User: The target is a Sel1 repeat family protein from Sedimenticola.

Target sequence: MKPNRKLFLAAALAALISTPLHADLEAGLEAYAKGDHAEAYRQYKQAAEAGDVDAFGKLAGMYLYGVGTEKDYSKSYIWFGMAQHGGDKYAEKFKLAASSAMTLDKVKKAEEILAGYIKRLEE

Starting nanobody, numbered sequentially like the target: EVQLVESGGGLVQAGGFLRLSCELRGSISSLGYMAWFRQAPGKEREFVAGMNSAGNSVEFVKGRFTISRDNAKSTVYLQMSSLKPEDTAIYFCARTLFDLPYPLPEDFAYWGRGTQVTVSS

Structure prediction before any mutation:
């Protein structure tokens, strides 16, 4: 049975009306739940680069575990740092967890990159 | 209906060890993102360790606590060693509704009742 056209149009209209700043984040969450980790990574990355604070920790987690992308503790550190700056008090311990797998030199470089990102956001 | 059942808590002397178990009951579905939290009296509940559905893990009590799982038993474990009095708390097992790369405390839909761990000096 085909879906009800009036109900379908109402749902589509509601989605258009409620297409908030978080559309890419929600697409990433749905893709992740379906096991499409590559798509989840793309959506979380797009959301994070667009400044969606709620995507920062999700993207950092993808790098921490190497899910949907190659594991990258430096990028994980940077994006957890962005989440922490954005008010996610939970992110600090995950940032430190990523750093425990990094050399001191890599942590120093990641901190410089993070500081640069934060400076650009504050401008 | 999903239920999380913790066991393995108790009284132990400082320097000792415990293994906590958390069995997922009421479905055959995957374990999802599973985590251990703890709460000391008058303190906020805090994340201790977590593991995604693929078995990737993070542990905040560095070098002393290890999370692991047994999919055949639908059970997640917290191996606790070199226990200290400051580890005294109620330990809770929790699971998100869906697997997530970075669950916040509010993303955990299912919580066990908790198991008491008491470490005497």
């Amino acid at each position: 049975m085909k879906p009800n056209r009036k109900l379908f149009l109402a749902a589509a209209l509601a989605a258009l009306i409620s297409t908030p700043l978080h559309a890419d984040l929600e697409a990433g969450l749905e893709a992740y739940a379906k096991g499409d980790h590559a798509e989840a990574y793309r959506q979380y990355k797009q959301a994070a680069e667009a400044g969606d604070v709620d995507a920062f920790g999700k993207l950092a987690g993808m790098y921490l575990y190497g899910v949907g992308t190659e594991k990258d503790y430096s990028k994980s550190y940077i994006w957890f740092g962005m989440a922490q700056h954005g008010g996610d008090k939970y992110a600090e311990k995950f940032k430190l967890a990523a750093s425990s797998a990094m050399t001191l030199d890599k942590v120093k470089k990641a901190e410089e990159i993070l500081a640069g990102y934060i400076k650009r956001l504050e401008e | 209906e999903v239920q999380l059942v913790e066991s393995g808590g108790g009284l132990v002397q400082a320097g000792g060890f415990l293994r906590l178990s958390c069995e997922l009951r009421g479905s055959i579905s995957s374990l999802g993102y599973m985590a251990w939290f703890r709460q000391a009296p008058g303190k906020e509940r805090e994340f201790v360790a977590g593991m995604n559905s693929a078995g990737n893990s993070v542990e905040f009590v560095k070098g002393r606590f290890t999370i692991s799982r047994d999919n055949a038993k639908s059970t997640v474990y917290l191996q606790m060693s070199s226990l200290k009095p400051e580890d005294t708390a109620i330990y809770f097992c929790a699971r998100t509704l869906f697997d997530l790369p970075y669950p916040l405390p509010e993303d955990f839909a299912y919580w066990g009742r908790g198991t008491q761990v008491t470490v005497s000096s």

All structures here are predictions, and every verdict on binding is computed from them rather than measured.

What happens when the binder takes N56D in CDR2 and L104K in CDR3?

Expert: The mutant scores above the starting design and becomes the incumbent, carrying both mutations forward. Binder D56 rests against target Y65, as the asparagine did. K104 keeps the leucine's contact with target Y90 and adds a salt bridge to D88. Elsewhere, binder E44 pairs with target K89, while binder Y102 loses its contacts with target K58 and Y90. The new charge pairs may explain the gain, but neither mutation is tested alone.

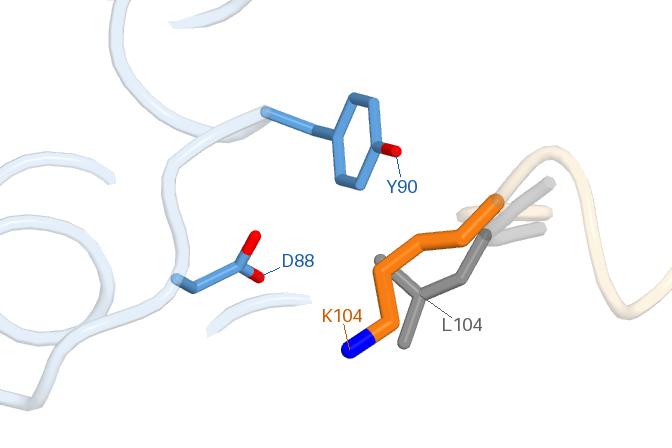
L104K beside target D88 and Y90, with the old side chain gray, the new one orange and target residues blue. These views use one predicted model apiece and draw its polar contacts as dashes; the text counts only contacts that most of the models share.

User: What about L100F in CDR3?

Expert: The calculation strongly disfavors it. Binder L100 only grazes target L29 and Y32, yet with phenylalanine there the nanobody cannot be placed reliably. A rigid aromatic ring may be hard to accommodate.

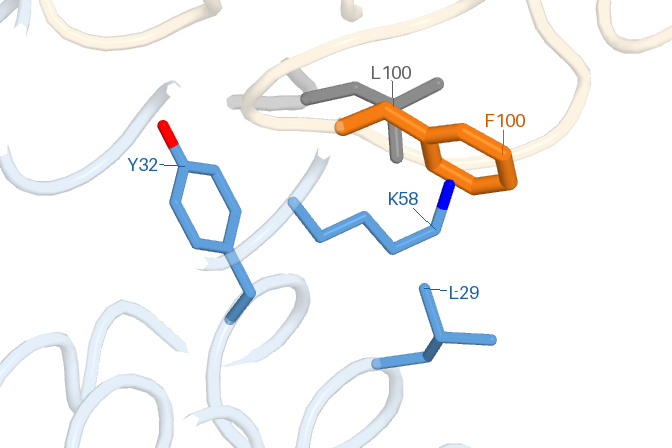
L100F near target L29, Y32 and K58.

User: And Y102P, in the same loop?

Expert: It scores far below the incumbent. Binder Y102 nestles against target G57, F80, D88 and F94, hydrogen bonding to D88 and the backbone of A91. Proline lacks both the aromatic ring and the hydroxyl, and it constrains the loop, which probably explains why no dependable complex emerges.

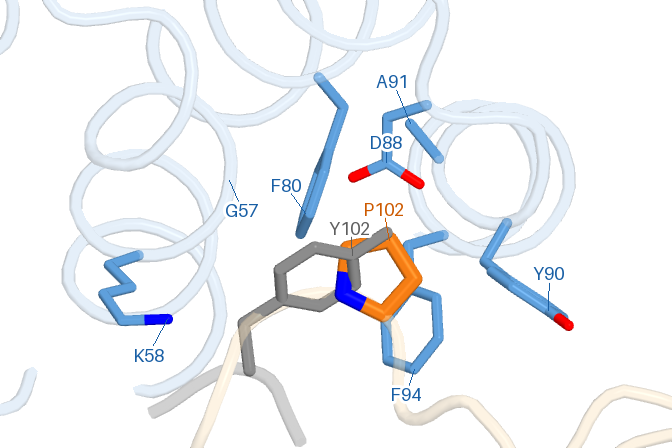
Y102P overlaid on the earlier pose, among target G57, F80, D88, A91 and F94.

User: How does Y102R do together with P105F?

Expert: The modelled interaction gets much weaker, and the binding arrangement becomes uncertain. Arginine is unlikely to reproduce the tyrosine's fit, while P105F replaces a CDR3 proline that lies against target Y90. Either mutation, or both, could be responsible.

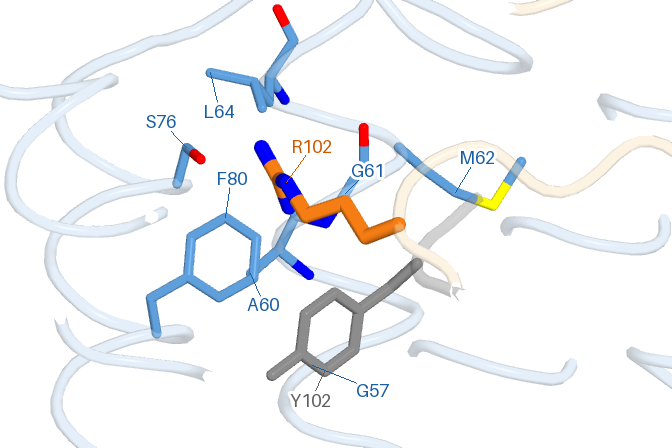
Y102R overlaid on the earlier pose, near target G57, G61, M62 and F80.

User: Suppose the binder takes K104P and P105D.

Expert: That pair is heavily disfavored, leaving no trustworthy pose. In the incumbent, both positions touch target Y90, and K104 also forms the salt bridge to target D88. Removing the positive charge and adding a negative one near that aspartate could hurt, as could moving the loop's proline.

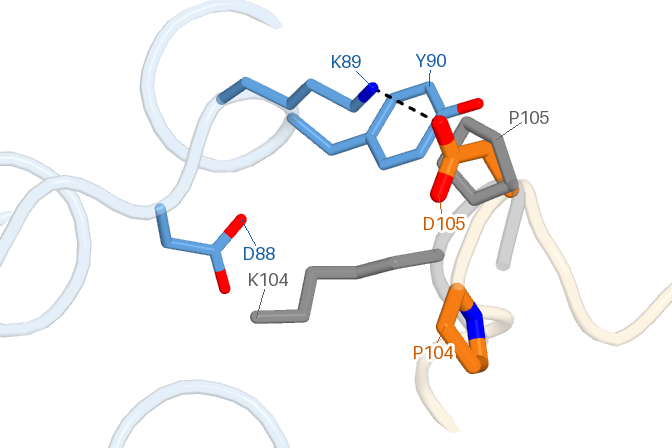
K104P and P105D with target D88, K89 and Y90.

User: What does S57R do in CDR2?

Expert: It scores about level with the incumbent and is not kept. Serine and arginine both merely brush target Y65, so the longer, charged side chain appears to find no new partner.

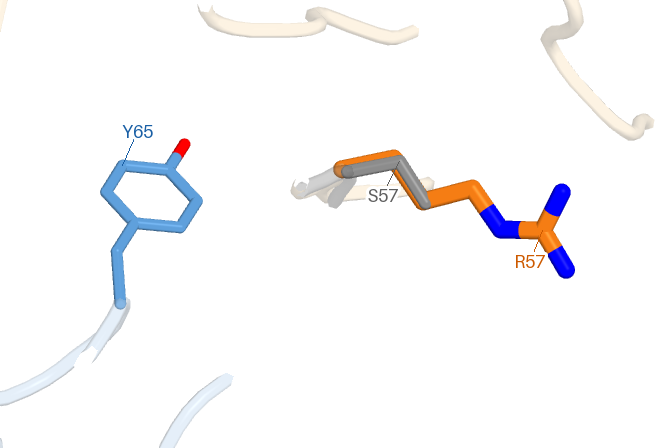
S57R next to target Y65.

User: How about D99G in CDR3?

Expert: This mutant falls far below the incumbent. Binder D99 leans on target Y32, and with glycine the prediction settles on no reliable placement. Losing that contact and making the loop more flexible may both contribute.

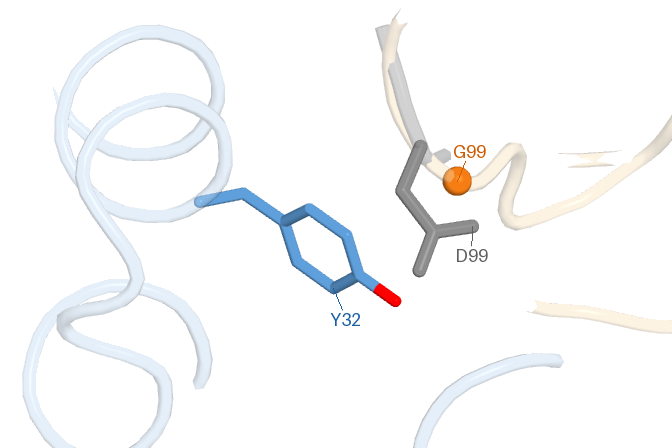
D99G overlaid on the earlier pose, beside target Y32.

User: What comes of L100E?

Expert: The modelled interaction gets much stronger, and this mutant is the new incumbent. Where leucine only skimmed target L29 and Y32, glutamate forms a salt bridge with target K58. Binder Y102 regains its backbone hydrogen bond to that lysine, and binder V58 settles against target L64 and Y65, although binder E44 loses its bridge to target K89. Given the phenylalanine result, position 100 seems to benefit from complementary charge more than hydrophobic bulk.

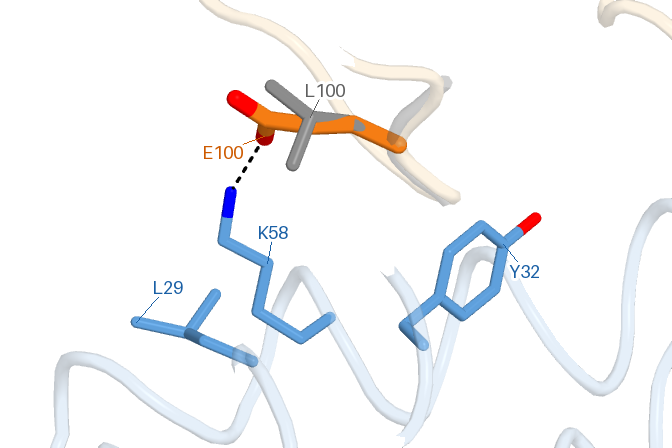
L100E near target L29, Y32 and K58.

User: And L97R, near the start of CDR3?

Expert: The calculation favors it, so R97 joins the incumbent. Neither leucine nor arginine makes a lasting contact with the target here. Elsewhere, binder F47 gains a backbone hydrogen bond to target K93, while binder V58 comes away from target L64 and Y65, and binder F60 from target A97. These contacts do not clearly explain the gain, which may be indirect.

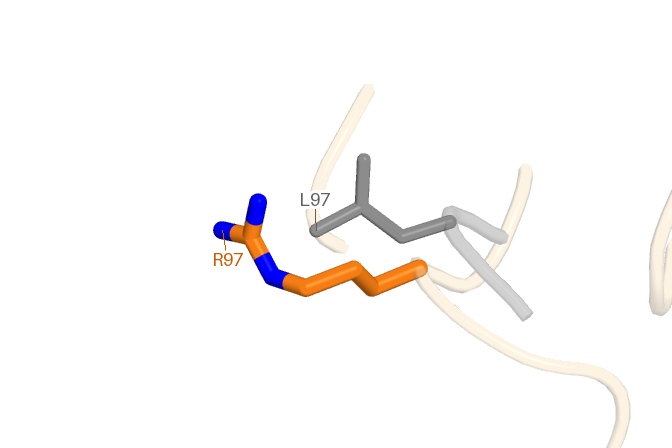
L97R, with no target residue close enough to be drawn.

User: What does D99G do on this incumbent?

Expert: It scores below the incumbent. The aspartate's packing against target Y32 dwindles to a faint touch with glycine. The penalty is milder than before, perhaps because the binder now carrying E100 and R97 tolerates the loss better.

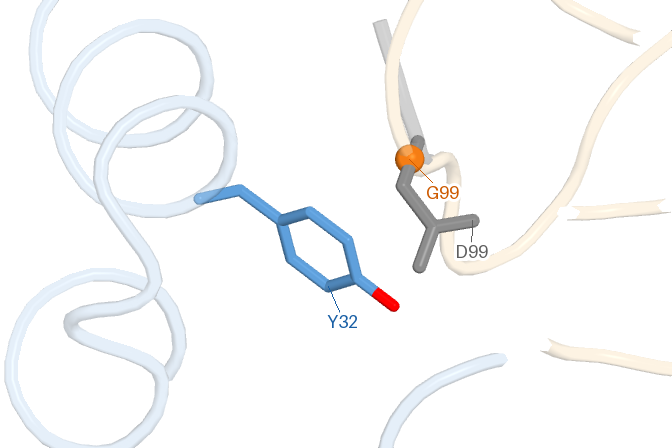
D99G beside target Y32.

User: And D99N?

Expert: The modelled interaction gets weaker. Asparagine still lies against target Y32, but binder F98 loses contact with target A33, and binder P101 with target G61. Touching Y32 is apparently not enough, and the aspartate's charge or hydrogen bonding pattern may help position the neighboring loop residues.

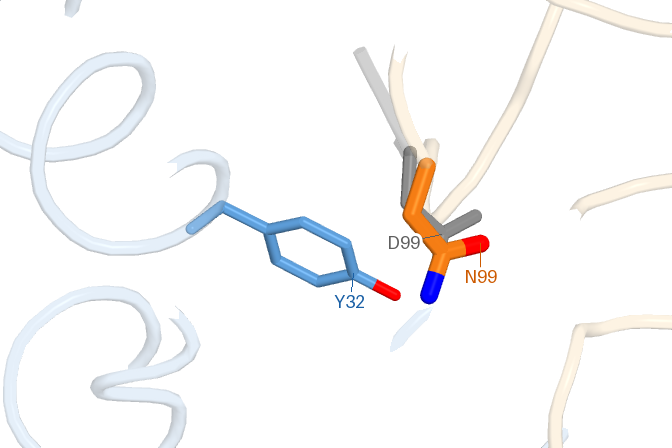
D99N beside target Y32.

User: How do P101F and D107W fare together in CDR3?

Expert: They are strongly disfavored, with no convincing docked arrangement. Binder P101 fits among target Y32, Y44, K58, G61 and M62, and binder D107 forms a salt bridge with target K58. Phenylalanine may overfill the proline's niche, and tryptophan cannot supply the charge, but their effects cannot be separated.

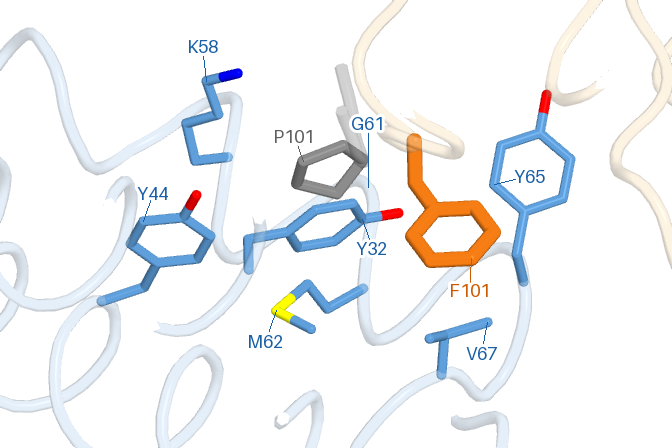
P101F among target Y32, Y44, K58, G61 and M62.

User: What about E106D in that loop?

Expert: The predicted interaction is essentially unchanged, and the incumbent stays. Binder E106 hardly reaches target Y90, and the shorter aspartate has no consistent target contact, so there seems to be little at stake.

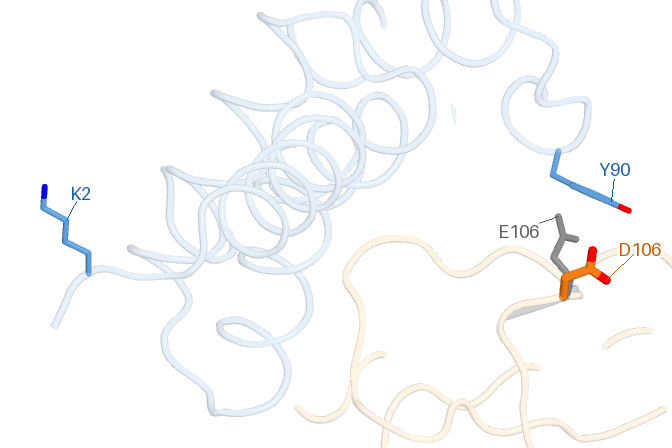
E106D with target K2 and Y90.

User: What happens with N52I in CDR2 plus Y102G?

Expert: The mutant scores far below the incumbent. Binder I52 sits against target Y65 and V67, which asparagine only brushed, but G102 retains just a trace of contact with target F94. The nanobody shifts, pairing its D56 with target K71 and bringing its V58 onto target L64 and Y65. Meanwhile, binder F47 loses its hydrogen bond to target K93, D99 its packing with target Y32, and E100 its bridge to target K58. Losing the tyrosine is a plausible cause, in line with the other mutants at 102, though N52I may contribute.

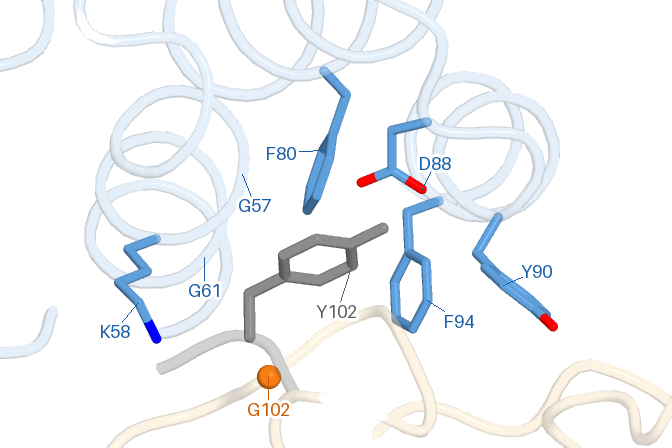
Y102G among target G57, K58, F80, D88 and F94.

User: And F98W with P101Y, both in CDR3?

Expert: The modelled interaction becomes much weaker. W98 gives up the phenylalanine's contact with target A33. Y101 still meets target Y32, but lies against Y65 and V67 in place of Y44, K58, G61 and M62. Binder Y33 and D99 stop packing against target Y65 and Y32 respectively, and binder Y102 loses its backbone hydrogen bond to target K58. Contacts regained between binder Y102 and target Y90, and binder K104 and target D88, do not compensate. The larger ring may not fit where proline does, although neither mutation is isolated.

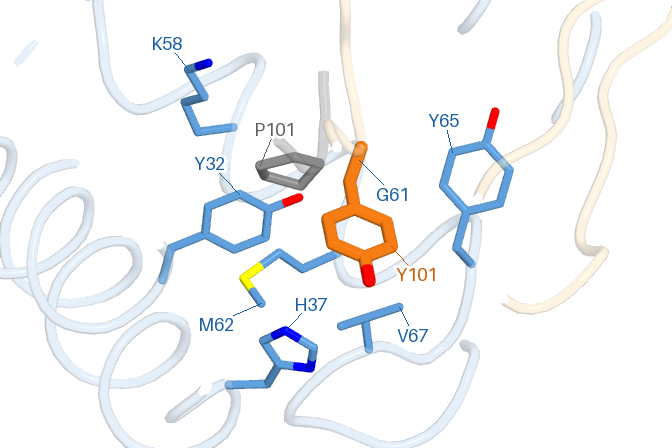
P101Y among target Y32, K58, M62, Y65 and V67.

User: Which design comes out best overall, and what does this target want from a binder?

Expert: The best design carries N56D, L97R, L100E and L104K. It scores far above the start, and its interface is predicted with confidence.

Final sequence: EVQLVESGGGLVQAGGFLRLSCELRGSISSLGYMAWFRQAPGKEREFVAGMNSAGDSVEFVKGRFTISRDNAKSTVYLQMSSLKPEDTAIYFCARTRFDEPYPKPEDFAYWGRGTQVTVSS

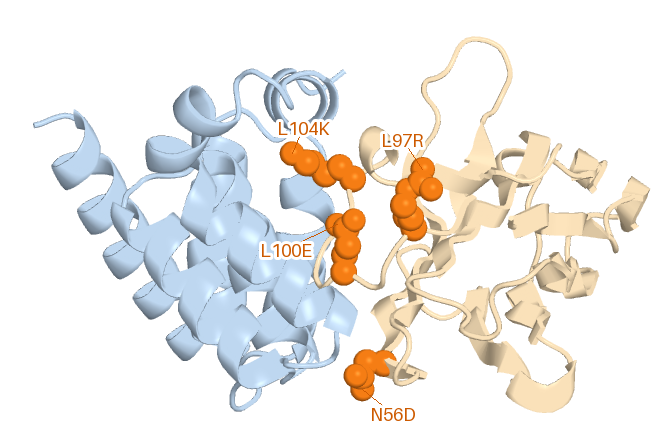
The whole final complex, with the target pale blue, the binder pale orange and the side chains that differ from the start as orange spheres.

The predictions favor an interface centered on CDR3. Binder position 102 suits tyrosine, which packs against target F80 and F94 and hydrogen bonds to D88 and the backbone of A91. Position 101 suits a compact proline among target Y32, Y44 and M62. At 99, aspartate against target Y32 outscores both glycine and asparagine. Target K58 is best served by acidic partners: binder E100 gives the clearest single gain, and binder D107 pairs with the same lysine.

Around this core, binder F98 touches target A33, binder K104 and P105 lie against target Y90, and binder Y33 and D56 meet target Y65. The framework contributes too, with aromatic F47 and F60 against target F94, and acidic E44 and E46 paired with target K89 and K93 in the final model. Arginine is favored over leucine at binder position 97 despite having no steady target contact.

The calculations argue against replacing binder Y102 or D99, or putting phenylalanine at 100. Large aromatics at 101, loss of the acid at 107 and replacement of P105 also look unfavorable, though that evidence comes only from paired mutations. The mutations tried at the peripheral positions 57 and 106 make little predicted difference.